# Reshaping a minibinder for the lactose phosphotransferase system repressor

The target is the lactose phosphotransferase system repressor from the Terrabacteria group.

Target sequence: MLAEERLERITALVDERGTVSSSELMETLGASDSTVRRDLTRLAQEGRIVKVHGGARAVGAASRLSVVSMDQTVGEKLDVNLAQKTRIARFAASLIAPDDFVFIDAGSTTGCLAEAITETRATYVTNSIEIARTLVEKGCRVLLPAGEIKTVTGALVGEQTVETLRRFRFTVGFFGTNGATPDAGFTTPEAGEAFVKETALSHTLKPYVLCDSGKFSIVSPVAFAAFDAATALTDAVPEELAGYPNVVAVP

Starting binder: SDERRRIEALAERLEDGDLDDLLDGRADGDFDALRRRFGSKALGRAINTAQVRVRPFLASRPDPDPEEAAERIRREFRRVLDSLRARQ

Every structure and outcome here comes from a model's predictions, with nothing measured at the bench.

## Variant 1: R79L

With R79L, predicted affinity is higher than for the starting binder. Arg79, in the binder's fifth helix, hydrogen-bonds to the backbone of target Ala242, whereas leucine rests against target Pro245. A nonpolar contact with the proline ring seems to be worth more, even though binder Arg53 also loses its hydrogen bond to the backbone of target Val247. This variant becomes the template, the best design so far, on which further changes are made.

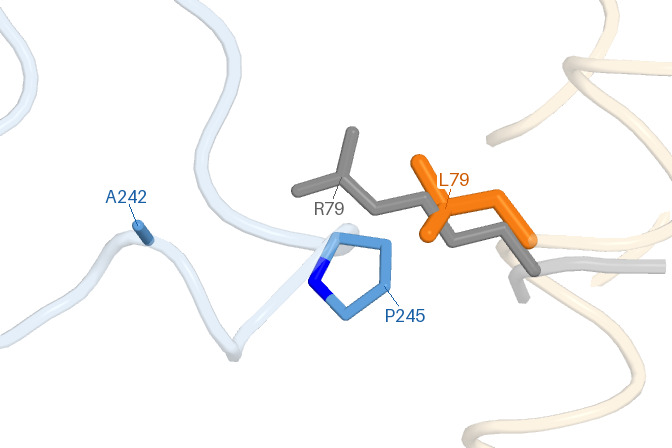
R79L beside target Ala242 and Pro245, with the old side chain in gray, the new one in orange and target residues in blue. The close-ups each come from a single predicted structure, whose polar contacts are dashed; the text goes by what most predictions agree on, which may be fewer bonds.

## Variant 2: P56V, R61N and P64A

Together, P56V, R61N and P64A come out far ahead in the prediction, and all three are kept. In the binder's fourth helix, Pro56 touches target Pro251; valine keeps that contact and adds target Phe91. Binder loop positions 61 and 64 stay largely clear of the target before and after. Broader hydrophobic contact and the removal of a proline from a helix could both help, but this variant cannot separate the three changes.

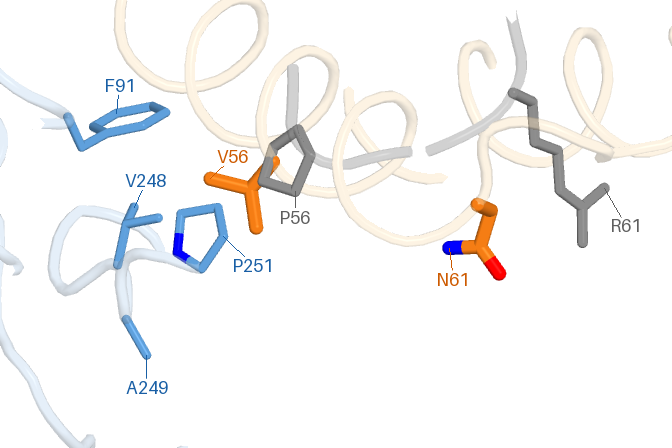
P56V and R61N, shown with target Phe91, Val248, Ala249 and Pro251.

## Variant 3: V52M, R55L and A59L

The predicted effect of V52M, R55L and A59L is strongly negative, so the template stands. All three lie in the binder's fourth helix. Val52 meets target Phe91 and Tyr208, and methionine extends this to target Leu95, Thr231, Leu233 and Val248. Binder Leu59 also engages target Pro251 more fully than alanine does.

However, binder Arg55 lies across target Phe91 and Leu95 and hydrogen-bonds to the backbone of target Ser94, while leucine only grazes the first two. That loss may outweigh the new contacts, or methionine may crowd its site.

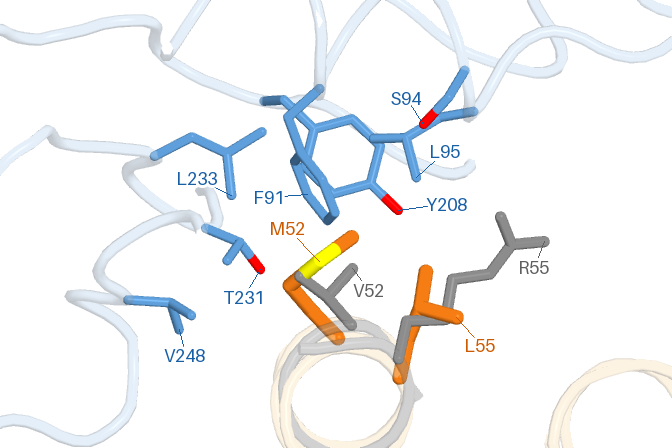
V52M and R55L among target residues including Phe91, Ser94, Leu95 and Tyr208.

## Variant 4: R55K

R55K comes out about level in the prediction and is not adopted. Like arginine, lysine covers target Phe91 and Leu95 and bonds to the backbone of target Ser94. Both offer a long carbon stem ending in a positively charged hydrogen-bond donor, which may be all this position needs.

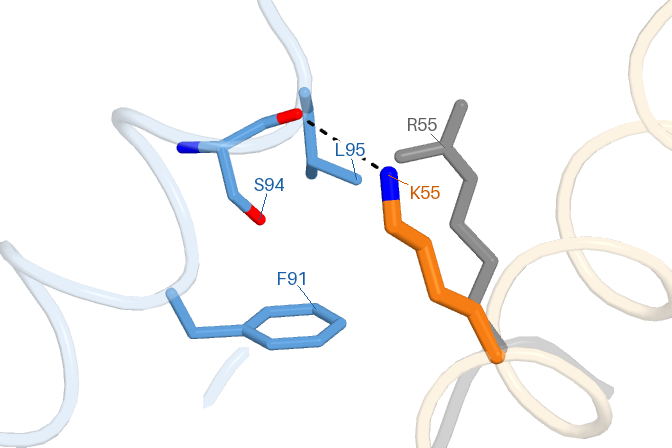
R55K next to target Phe91, Ser94 and Leu95.

## Variant 5: N48G

N48G underperforms the template in silico and is dropped. Asn48, in the binder's fourth helix, leans on target Lys206 and hydrogen-bonds to target Tyr208. Glycine bonds to the tyrosine through its backbone but loses the lysine, which binder Gln51 picks up. Binder Arg45 also rearranges, giving up backbone partners at target Leu201, Thr204 and Ala229 while bonding to target Leu205. The missing side chain, this rearrangement and glycine's tendency to loosen helices could all contribute.

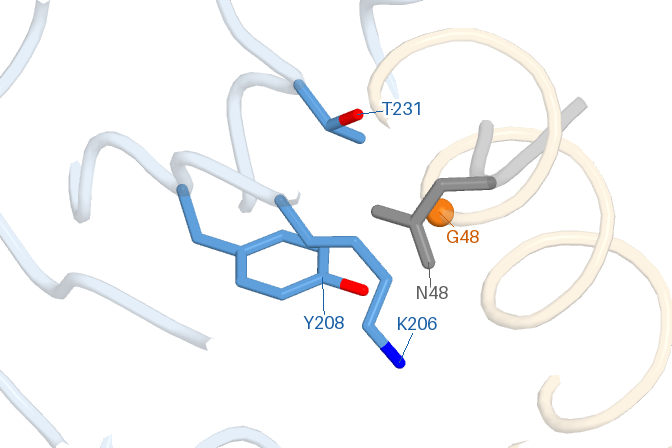
N48G with target Lys206, Tyr208 and Thr231.

## Variant 6: N48E and L84F

Pairing N48E with L84F gives much lower predicted affinity, and neither is kept. Binder Glu48 forms a salt bridge with target Lys206 but lacks asparagine's bond to target Tyr208. Binder Lys41 and Arg45 also lose hydrogen bonds to the target backbone. Position 84, in the binder's fifth helix, makes no lasting contact as either residue. The salt bridge may not repay these losses, though an effect of Phe84 on the binder's fold is also possible.

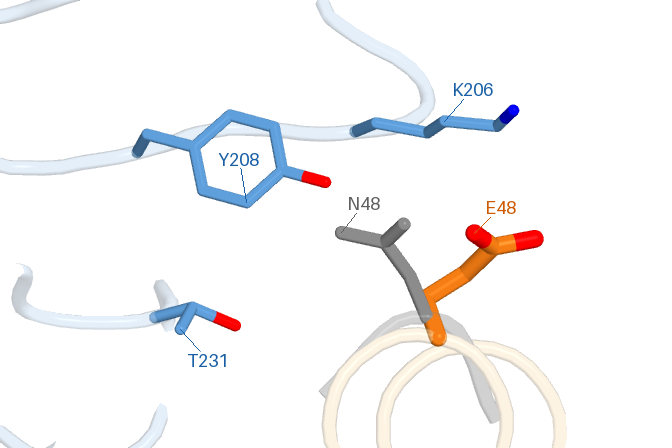
N48E with target Lys206, Tyr208 and Thr231.

## Variant 7: R55S and S83I

The variant carrying R55S and S83I falls far behind in the prediction, leaving the template unchanged. Binder Ser55 only brushes target Phe91, without arginine's hold on target Ser94 and Leu95. In the binder's fifth helix, Ile83 touches target Pro245 as serine does, but binder Leu79 loses its contact with that proline. Serine is probably too short for position 55, and isoleucine may displace its neighbour.

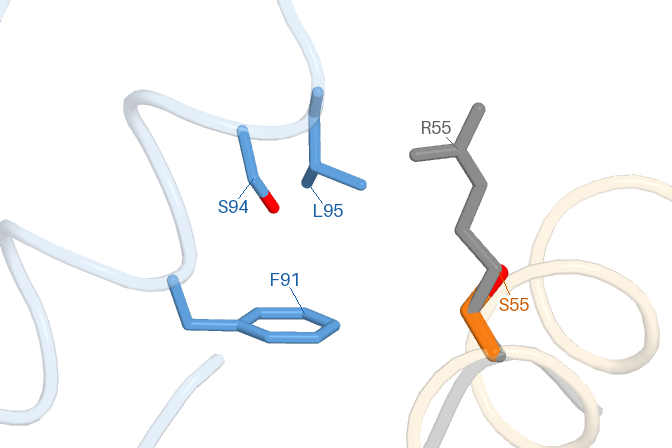
R55S next to target Phe91, Ser94 and Leu95.

## Variant 8: R87F

R87F has a negative predicted effect and is set aside. Arg87, near the end of the binder's fifth helix, makes a salt bridge with target Asp228 and hydrogen-bonds to its backbone. Phenylalanine still touches the aspartate but can do neither, a likely reason for the decline. Binder Arg45 loses hydrogen bonds to the target backbone as well.

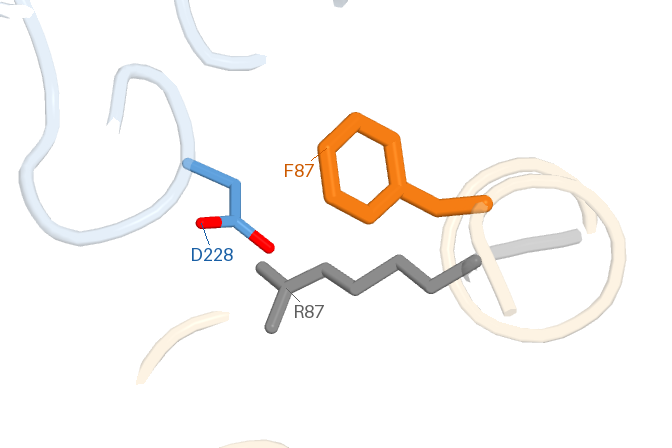
R87F beside target Asp228.

## Variant 9: K41G

K41G outperforms the template in silico and replaces it. Lys41, in a binder loop, hydrogen-bonds to the backbone of target Ser202, while glycine has no consistent partner. Binder Arg45 lets go of target Leu201, Thr204 and Pro207, and Arg35, in the binder's third helix, settles against target Leu205 and Lys206 despite sharing the lysine's positive charge. These contacts do not readily explain the gain; a more flexible loop may let the helices seat better.

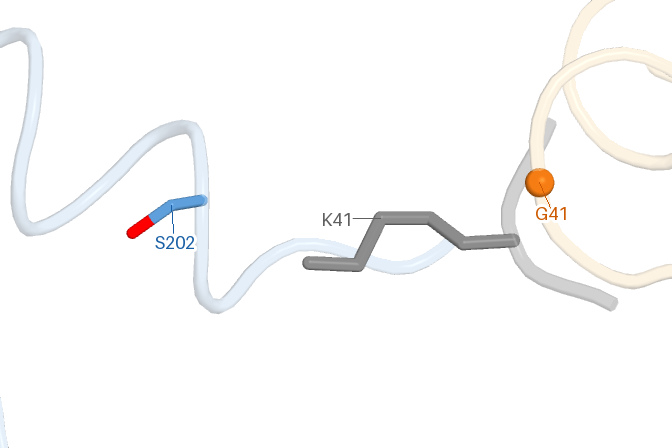
K41G, shown with target Ser202.

## Variant 10: R35K, R45F and V52F

Combining R35K, R45F and V52F makes predicted affinity much lower, so the template stays. Before the changes, binder Arg35 meets target Leu205 and Lys206, binder Arg45 bonds to the backbone of target Asp228, and binder Val52 nestles among target Phe91, Tyr208, Thr231 and Val248. Afterwards the model cannot place the binder reliably, so there are no new contacts to read. A lost donor at 45 and excess bulk at 52 are possible causes.

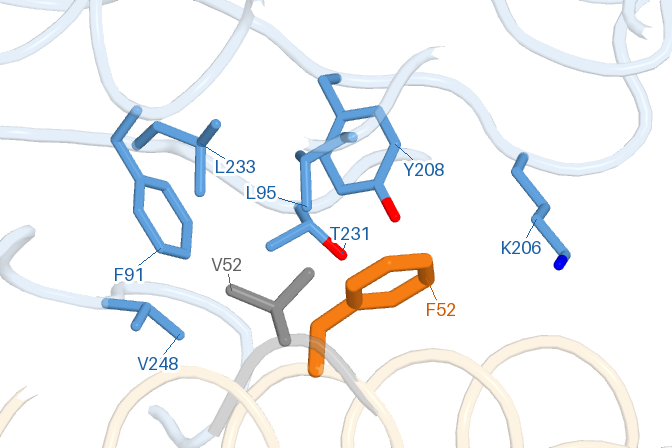
V52F among target residues including Phe91, Tyr208, Thr231 and Val248.

## Variant 11: A59E and S60L

For A59E with S60L, the predicted effect is positive, and both join the template. At this end of the binder's fourth helix, Ala59 only skims target Pro251 and binder Ser60 has no regular partner. Both new side chains lie against that proline, and the glutamate adds a salt bridge to target Arg90. The pair appears to extend the interface with matching charge and nonpolar surface, though their separate shares are unknown.

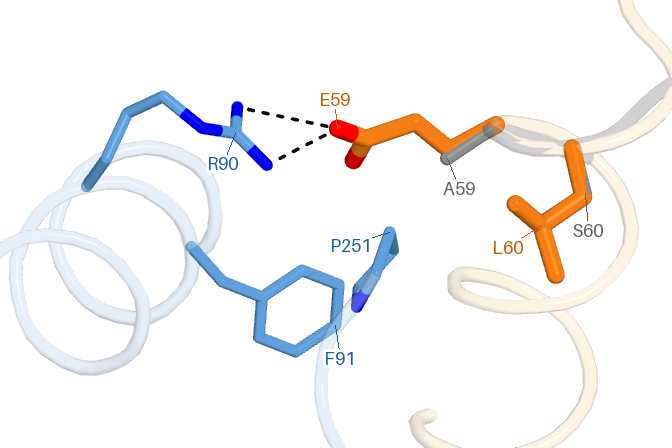
A59E and S60L with target Arg90, Phe91 and Pro251.

## Variant 12: T49A

T49A comes out far behind in the prediction and is discarded. Thr49, in the binder's fourth helix, hydrogen-bonds to target Thr231 and touches target Pro245 and Asn246. Alanine retains only the asparagine contact, and binder Arg35 slips off target Leu205. Threonine's combination of a hydroxyl and a methyl group seems well matched to this partly polar site.

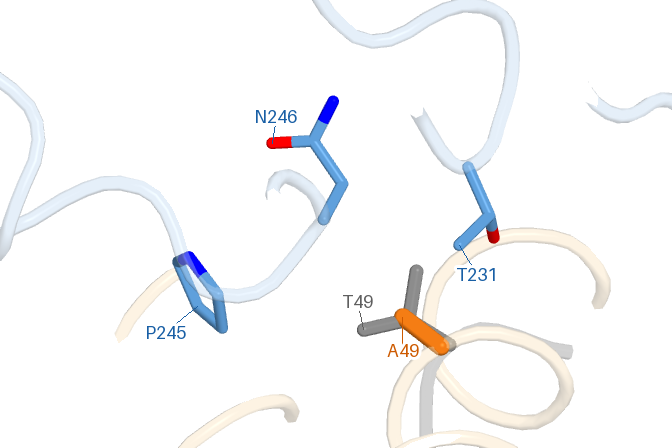
T49A beside target Thr231, Pro245 and Asn246.

## Variant 13: N48E and R55K

N48E plus R55K underperforms in silico by a wide margin, and the template holds. Binder Glu48 again pairs with target Lys206, now forfeiting asparagine's bond to the backbone of target Leu205. Binder Lys55 stays on target Phe91 and Leu95 but loses the hydrogen bond to target Ser94. Because R55K alone is about neutral on an earlier template, suspicion falls on glutamate, whose charge may be costly to bury, but N48E is not tested alone.

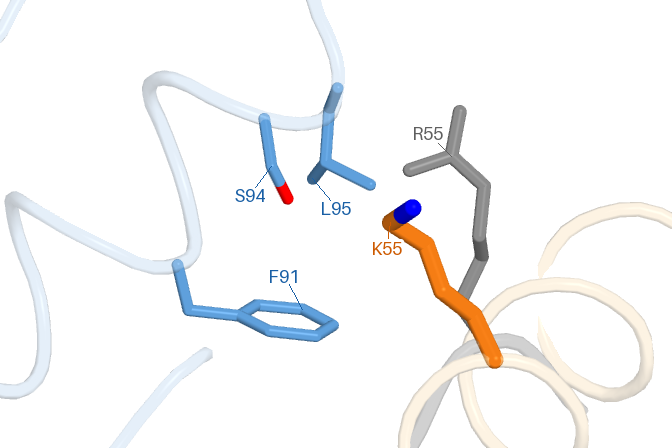
R55K, shown with target Phe91, Ser94 and Leu95.

## Variant 14: R55N, V56F and R87F

R55N, V56F and R87F together have a large negative predicted effect, and none is retained. In the template, binder Arg55 and Val56 both contact target Phe91, and binder Arg87 pairs with target Asp228. The new complex is too uncertain to interpret. Shortening position 55 and removing the charge at 87 echo earlier setbacks, while phenylalanine may be too large at 56.

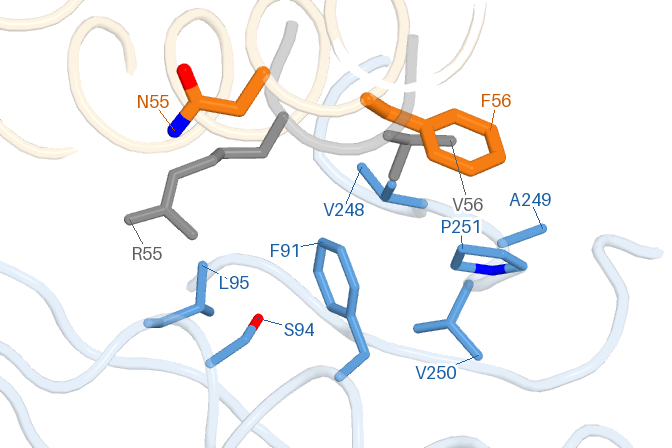
V56F and R55N among target residues including Phe91, Ser94, Leu95 and Pro251.

## Variant 15: Q51R

Q51R leaves predicted affinity far lower and is not carried forward. Gln51, in the binder's fourth helix, makes only glancing contact with target Lys206. Arginine gains a hydrogen bond to target Tyr208 but brings a positive charge close to that lysine. Meanwhile, binder Asn48, Thr49 and Val52 lose contacts with target Leu205, Pro245 and Thr231, respectively. Since binder Arg35 is tolerated near the same lysine, these shifts may matter as much as repulsion.

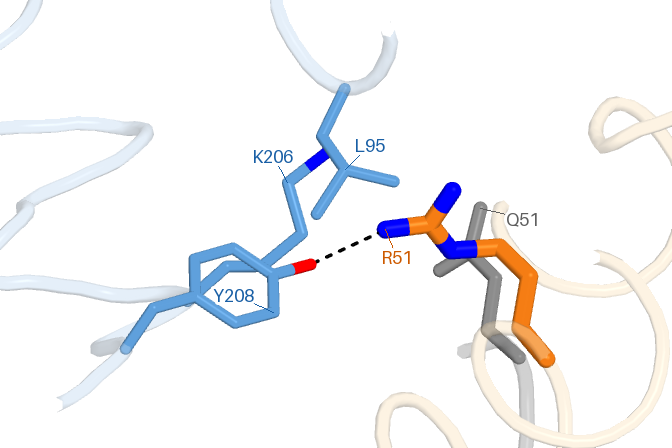
Q51R with target Leu95, Lys206 and Tyr208.

## The resulting design

The best design is variant 11, far ahead of the starting binder in the prediction and with a confidently modelled interface. It carries K41G, P56V, A59E, S60L, R61N, P64A and R79L.

Final binder: SDERRRIEALAERLEDGDLDDLLDGRADGDFDALRRRFGSGALGRAINTAQVRVRVFLELNPDADPEEAAERIRREFRLVLDSLRARQ

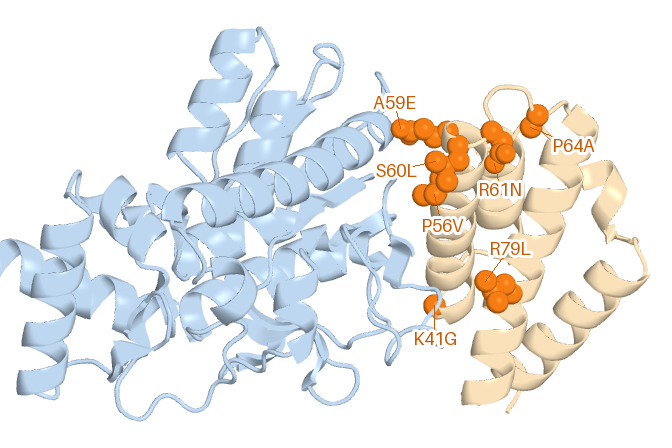
The whole final complex, with the target in pale blue, the binder in pale orange and side chains that differ from the start as orange spheres.

## What this target wants from a binder

The predictions favor an interface carried by the binder's fourth helix. Compact valines at 52 and 56 meet the hydrophobic surface around target Phe91, alongside a long, positively charged residue at 55, either arginine or possibly lysine. Neutral polar side chains suit the earlier turn: asparagine at 48 by target Lys206, and threonine at 49 bonded to target Thr231.

At the edges, the predictions favor covering the target's prolines and pairing its charges. Binder Leu79 covers target Pro245, binder Glu59 and Leu60 together engage target Arg90 and Pro251, and binder Arg87 pairs with target Asp228. Glycine is preferred to lysine at binder loop position 41.

The clearest things to avoid in the binder are glycine at 48, alanine at 49, arginine at 51 and phenylalanine at 87. Glutamate at 48, shorter residues at 55 and bulky ones at 52 or 56 also look unfavorable in silico, although that evidence comes only from combined changes.